Mutating a minibinder against the phosphohistidine phosphatase SixA

The target is SixA from Pseudomonadota, an enzyme that removes phosphate from phosphorylated histidine.

The target sequence, which may cover just one domain: MLLGIETAMSRELLILRHGKSDWDGKVAGDFDRPLAKRGRKAVKRMGCWLCEQKLLPDRILSSPALRAEQTALGLCRKAGLSEELIFWREAIYQADVGTLLKVLAESDPGATRVMIVGHNPGCEELVVHLTGQLIPVEPQAPALPTAALAHLAMPDDWARLERGCARLLTLVRPRELE

The starting design, a helical minibinder of 71 residues: MSIREVLEAARNREELREAWFSWVAENVGDEELRALLIAAGKAELEGDPDPDYEDMLSLYRRVARAYYASR

Co-folded model of the target and the binder:
Amino acid sequence: MLLGIETAMSRELLILRHGKSDWDGKVAGDFDRPLAKRGRKAVKRMGCWLCEQKLLPDRILSSPALRAEQTALGLCRKAGLSEELIFWREAIYQADVGTLLKVLAESDPGATRVMIVGHNPGCEELVVHLTGQLIPVEPQAPALPTAALAHLAMPDDWARLERGCARLLTLVRPRELE
Amino acid sequence: MSIREVLEAARNREELREAWFSWVAENVGDEELRALLIAAGKAELEGDPDPDYEDMLSLYRRVARAYYASR
Repeated sequence: MLLGIETAMSRELLILRHGKSDWDGKVAGDFDRPLAKRGRKAVKRMGCWLCEQKLLPDRILSSPALRAEQTALGLCRKAGLSEELIFWREAIYQADVGTLLKVLAESDPGATRVMIVGHNPGCEELVVHLTGQLIPVEPQAPALPTAALAHLAMPDDWARLERGCARLLTLVRPRELE
Repeated sequence: MSIREVLEAARNREELREAWFSWVAENVGDEELRALLIAAGKAELEGDPDPDYEDMLSLYRRVARAYYASR
């Protein structure tokens, strides 16, 4: 029984909430709500940070909602990543945890660092589910603000994502990056 | 209408504020939870971050879950 822990944590997950959206009243509906200027800047900052930290994903699963699309594309452009790494998953739009887990379970077994670009509350609750952490009784700060990224060490099987199966390595907010 | 539906329909901060307080007043019967949601919503909507409907929905879920977990 040699240390299944090391082989069990061979994958990584980056959970990225889309950047700050624009409230412009000209949109047809929520799906078409674009990023605000601040959101676009935050996405570029996060892309730069990922490159500097050598944390670039080999697969990106993104909601096709406009604000998430612009986040994924803007991040790829800044980080020098091919857009071919992006797989659009309509199911991520406004998804709950169960749906997000199904999306992850469909990942190519060869994918070692997967990024998901999605929405709250689903993204926030996915972090809570995977890490097994309790929601704090003190509602002092949002767990995953726009353009924030949670970096998790994951088990070596995308299909077996039980509560508490992952370890939170870091949580980064764009305002913490200059 | 669900809290998601009323919050999603808001098109600016003023509409978001109105949607939150109206829905909470009309749909949350538990007096202690209602008071917690009113206070949390006031803090978030009067704060600096300029929340959108996803932020408010997350706030609702966090407050409600913490409240029921404490019982």

The site on SixA includes the histidines H18 and H119 and a set of positively charged residues: R17, K20, R33, R38 and R67. It also offers negative charge at D30, E124 and E125, nonpolar surface at W23 and P121, polar groups at Q94 and N120, and a loop stretch from P139 to P142. All structures and outcomes here are computed rather than measured, so read every effect on binding as a prediction.

Round 1 makes R11K, L16V and R61P in the starting design, and the variant comes out far behind in the prediction. Binder R61, in helix 4, lies against target P121 and forms a salt bridge with target E125, whereas proline only grazes them. Proline also lacks the backbone NH that a helix uses for hydrogen bonding, so it may distort helix 4. Binder V16 still rests on target W23, while K11 loses a faint contact there. Elsewhere, binder D52 loses its salt bridge to target R17, although binder R13 and D48 gain bridges of their own. The proline is a plausible culprit, but it is not tested alone. The starting design stays.

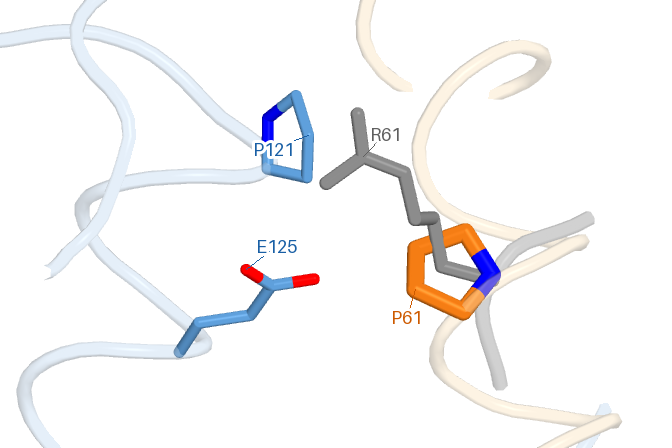
Binder mutation R61P beside target P121 and E125, with the old side chain in gray, the new one in orange and target residues in blue. The close-ups each come from a single predicted structure, whose polar contacts are dashed; the text counts only contacts that most of the models share.

In round 2, the mutations are E8Y, R61K and R65Q, and computed binding goes down. Binder E8, in helix 1, hydrogen bonds to target Q94 while sitting near the like charge of target D30. Tyrosine removes that charge but merely leans on Q94. In helix 4, K61 keeps the contacts with target P121 and E125, while Q65 gives up the salt bridge that R65 makes to E125. The lost polar interactions may outweigh any relief from repulsion, and none of these mutations is kept.

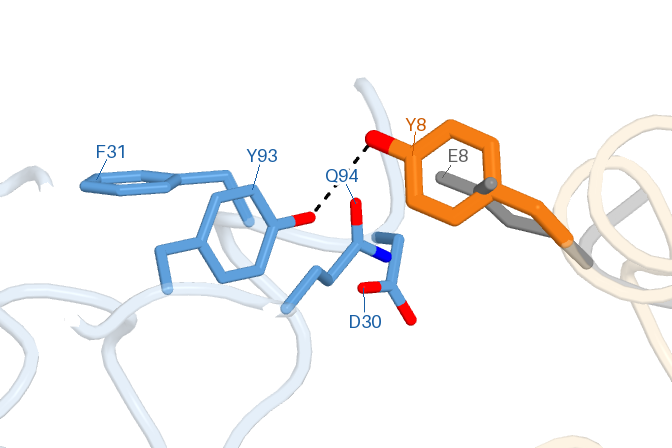
Binder mutation E8Y with target D30, F31, Y93 and Q94.

Round 3 combines N12S, A43I and E44M, and this design comes out ahead in the prediction. Binder A43 and E44, in helix 3, have no lasting contact with SixA. Now I43 sits against target Q140 and M44 brushes it, while loop residue S12 stays as marginal to target W23 as the asparagine was. Other contacts shift too: binder R4 gains a hydrogen bond to target Q94, and binder D50 a salt bridge to target K20. The nonpolar side chains on helix 3 probably help by extending the interface onto the target loop, though no single mutation can be credited. All three are carried forward in the best design so far.

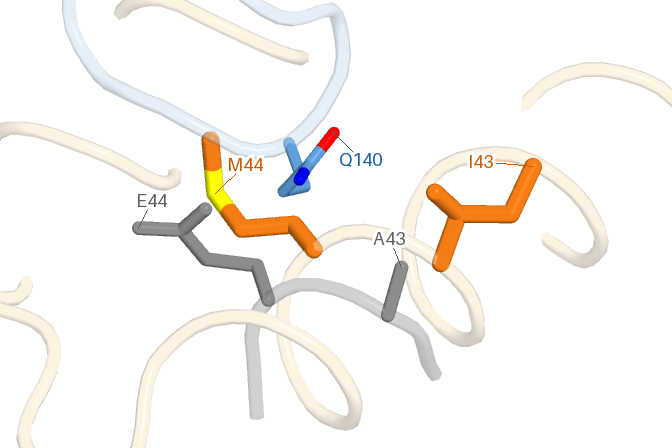
Binder mutations E44M and A43I with target Q140.

Round 4 tries R4Y, E8D and D48E, a set predicted to be severely damaging. In the best design so far, binder R4 and E8 both hydrogen bond to target Q94, and loop residue D48 lightly contacts target Q140. The variant cannot be placed reliably on SixA, so its contacts are unknown. A rigid tyrosine and a shorter aspartate might fail to reproduce the bonds to Q94, but D48E could also contribute. The set is dropped.

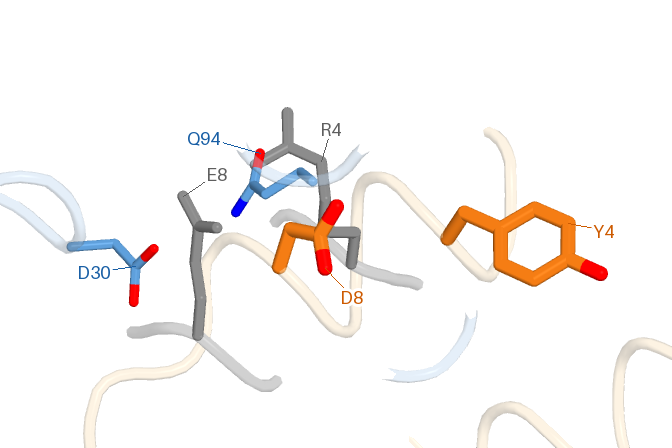
Binder mutations E8D and R4Y, laid onto the earlier design's pose, with target D30 and Q94.

With R4H, E8Q and R61K, round 5 comes out behind in the prediction. Binder H4 still touches target Q94 and binder Q8 still touches target D30, but neither hydrogen bonds to Q94. Binder K61 keeps the salt bridge to target E125 while losing arginine's packing against it, and binder R62 gains a hydrogen bond to the backbone of target P139. As in round 2, weaker polar contact with Q94 is a reasonable explanation, but both rounds also contain R61K. The round 3 design remains the best so far.

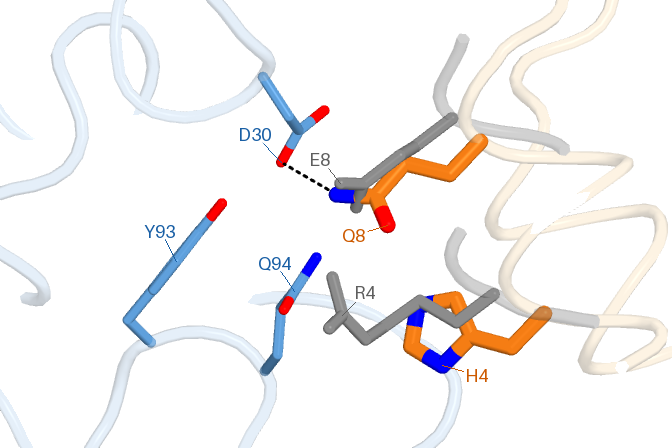
Binder mutations E8Q and R4H with target D30, Y93 and Q94.

Round 6 introduces R4L, E54L and L57E, and computed binding goes down sharply. Binder E54, in helix 4, forms salt bridges with target R17 and R67 and hydrogen bonds with target H18, H119 and the backbone of N120. A leucine side chain can do none of this. L57E also puts a charge where the binder meets the nonpolar ring of target P121, and R4L removes a hydrogen bond donor near target Q94. No dependable bound arrangement emerges, and the variant is discarded without showing which change matters most.

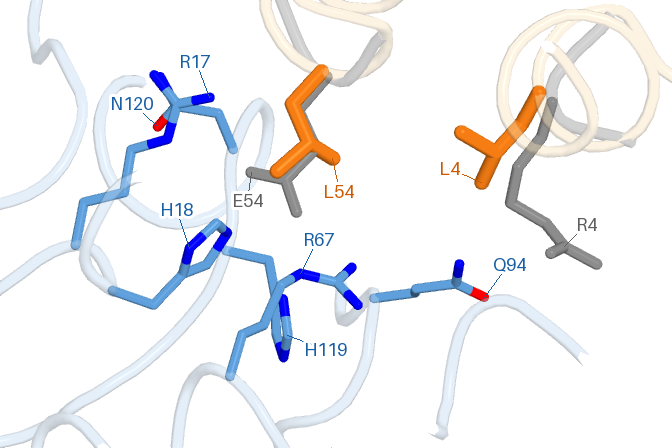
Binder mutations E54L and R4L, laid onto the earlier design's pose, with target R17, H18, R67, Q94, H119 and N120.

Round 7 makes E54Q alone, which is predicted to be highly damaging. Glutamine is almost the same size as glutamate and can still hydrogen bond, yet the binder no longer has a trustworthy position on the target. The likely missing ingredient is negative charge between target R17 and R67. Arginines and histidines are typical partners for phosphate, and a carboxylate can satisfy such a pocket in a way that a neutral amide does not. E54 stays.

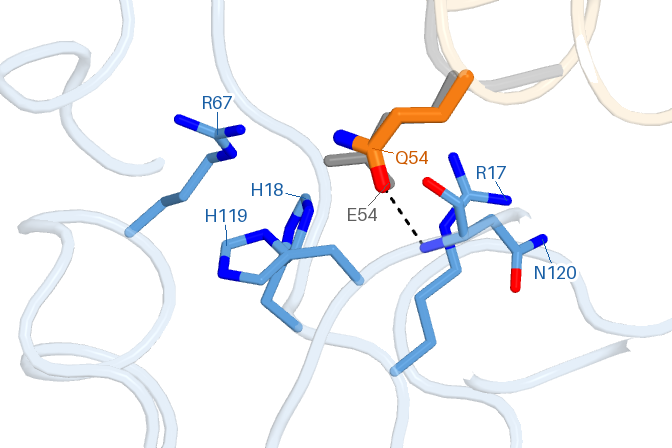
Binder mutation E54Q with target R17, H18, R67, H119 and N120.

The single mutation in round 8 is A10M, and it leaves the design far behind in the prediction. Binder A10 sits in a loop and only skims target W23, and with methionine there the placement of the binder becomes uncertain. So slight a contact does not explain the loss. The larger side chain may crowd the binder's own fold, and alanine is retained.

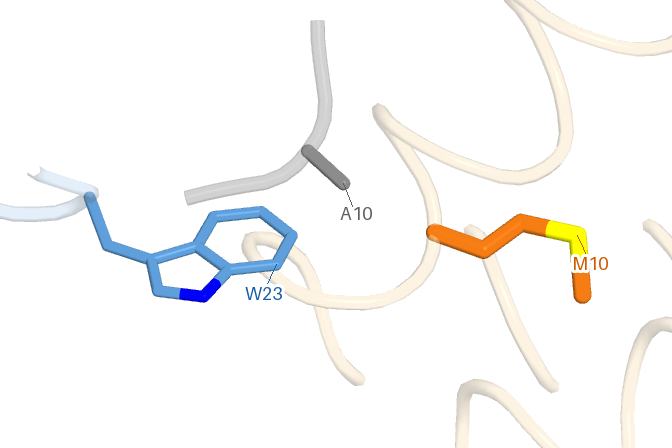
Binder mutation A10M, laid onto the earlier design's pose, with target W23.

Round 9 tests E54F, and computed binding falls steeply. Phenylalanine brings a bulky, uncharged ring to the position where glutamate pairs with the target's arginines and histidines, and no convincing complex results. Leucine, glutamine and phenylalanine differ in shape and polarity, but all lack the carboxylate, which supports the inference that this pocket favors negative charge. The mutation is rejected.

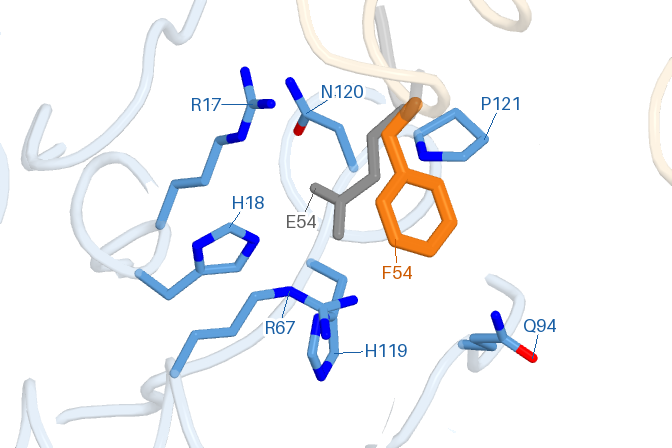
Binder mutation E54F with target R17, H18, R67, Q94, H119, N120 and P121.

In round 10, D55R is predicted to be strongly damaging. Binder D55, next to E54 in helix 4, forms a salt bridge with target R17 and rests against target P142. The variant gives no reliable model of the complex, but reversing the charge would set one arginine against another and probably turn attraction into repulsion. The best design so far keeps D55.

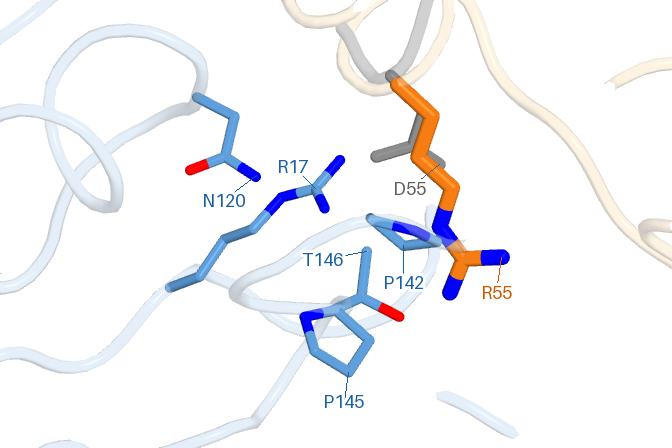
Binder mutation D55R, laid onto the earlier design's pose, with target R17, N120, P142, P145 and T146.

Round 11 makes D48A, and computed binding goes up. Where the aspartate in this binder loop hardly reaches target Q140, A48 forms a backbone-to-backbone hydrogen bond with it. Binder M44 also settles against target A141, and binder D52 trades its salt bridge with target R17 for one with target R33. The new hydrogen bond does not involve alanine's methyl group, so the benefit is probably indirect: a small, neutral side chain may let the two backbones approach. D48A joins the best design so far.

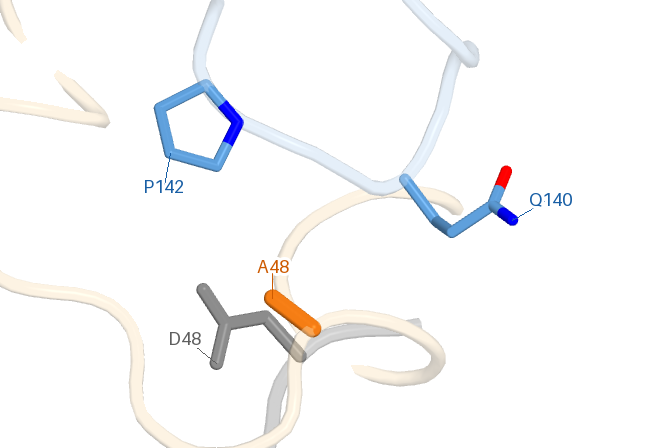
Binder mutation D48A with target Q140 and P142.

Y53W, in round 12, comes out behind in the prediction. Binder Y53, in helix 4, lies against target D30 and hydrogen bonds to target D30, R67 and Q94. Tryptophan keeps the bond to D30 and contacts Q94, but the bonds to R67 and Q94 disappear. A tyrosine hydroxyl can both donate and accept hydrogen bonds, whereas the tryptophan NH only donates, which probably makes tyrosine the better match for this polar patch. Y53 is kept.

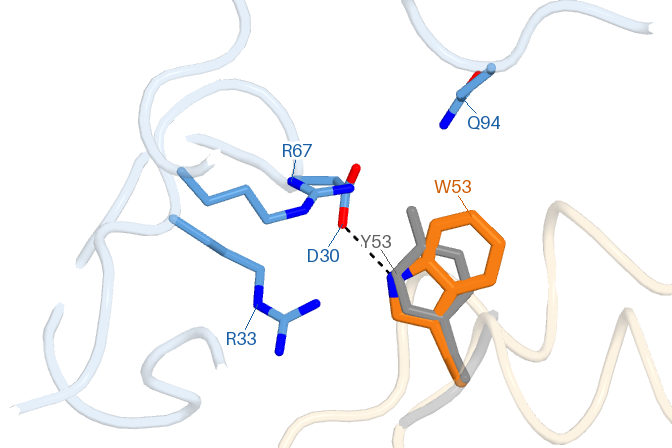
Binder mutation Y53W with target D30, R33, R67 and Q94.

Round 13 brings R11L, and computed binding goes down by a wide margin. Binder R11 is a loop residue with only a glancing contact to target W23, yet the leucine variant cannot be positioned with any certainty. The contacts do not account for this. As with neighboring A10, the residue may matter to the binder's own shape, and the arginine stays.

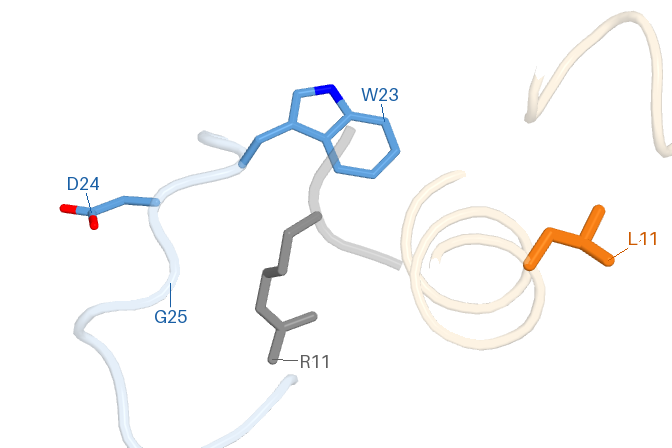
Binder mutation R11L, laid onto the earlier design's pose, with target W23, D24 and G25.

Round 14 combines L16V, I43L and A48Y, which together are predicted to be damaging. Binder V16, in helix 2, gains a contact with target W23 that L16 no longer holds steadily. However, L43 only brushes target P139 and Q140, where isoleucine fits closely, and Y48 lies on target P142 without the backbone bond to Q140. Binder Y53 also loses its hydrogen bond to target R67. A looser fit along the target loop may outweigh the new contacts, although the three effects cannot be separated. None is carried forward.

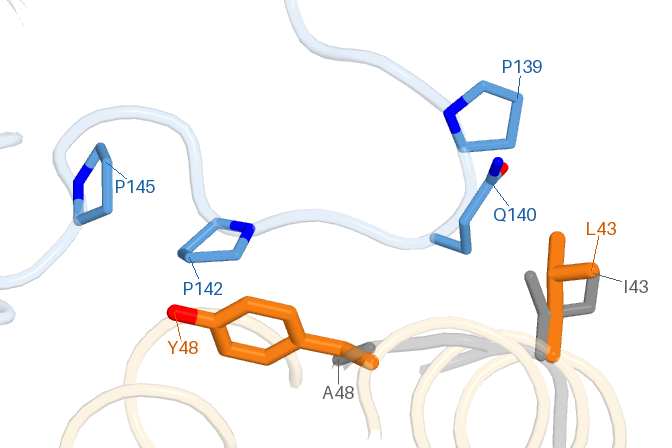
Binder mutations I43L and A48Y with target P139, Q140, P142 and P145.

In round 15, I38E puts the design behind in the prediction. Neither side chain at this position in binder helix 3 makes a stable contact with SixA, so the interface offers no explanation. Exchanging a nonpolar residue for a charged one might disturb the binder's internal packing or charge balance. I38 remains.

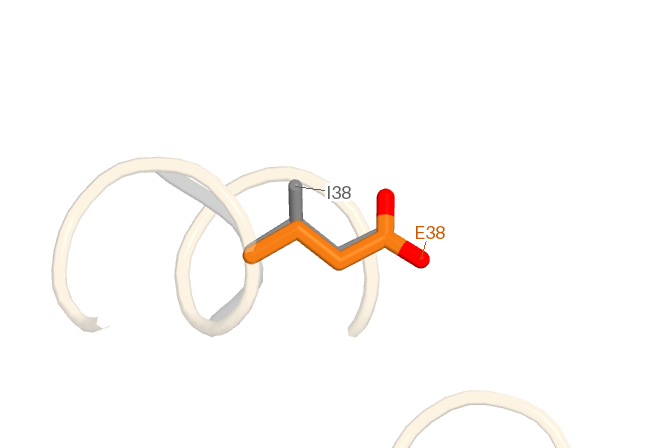
Binder mutation I38E, with no target residue close enough to be drawn.

The overall best is the round 11 design, which carries N12S, A43I, E44M and D48A. It comes out far ahead of the starting design in the prediction, and its interface is modeled with confidence.

Its sequence: MSIREVLEAARSREELREAWFSWVAENVGDEELRALLIAAGKIMLEGAPDPDYEDMLSLYRRVARAYYASR

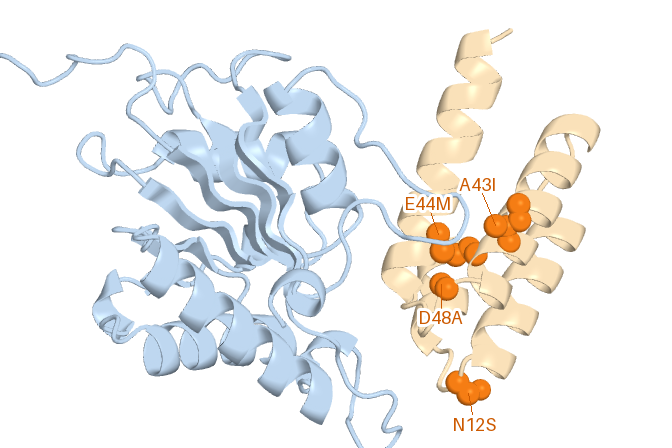
The whole final complex, with the target in pale blue, the binder in pale orange and the side chains that differ from the start as orange spheres.

Against SixA, the predictions favor a binder that presents negative charge to the basic pocket. The clearest requirements are glutamate at binder position 54, reaching target R17, R67 and the histidines, and aspartate at 55, pairing with R17. Binder D50 and D52 extend this pattern to target K20, R33 and R38, and position 53 does better with tyrosine than with tryptophan. Further along helix 4, nonpolar L57 covers target P121, while S58, R61, R62 and R65 meet the acidic target residues E124 and E125.

Around that center, the predictions favor nonpolar side chains such as isoleucine and methionine at binder positions 43 and 44, and a small residue at 48 that allows backbone pairing with target Q140. They also favor keeping binder R4 and E8 beside target Q94, although the evidence at positions 4, 8, 43 and 44 comes only from combined mutations. They argue against neutralizing E54, reversing the charge of D55 and, less directly, placing proline in helix 4. Binder A10, R11 and I38 also call for caution, since the substitutions tried there lower computed binding even though these residues have little or no contact with the target.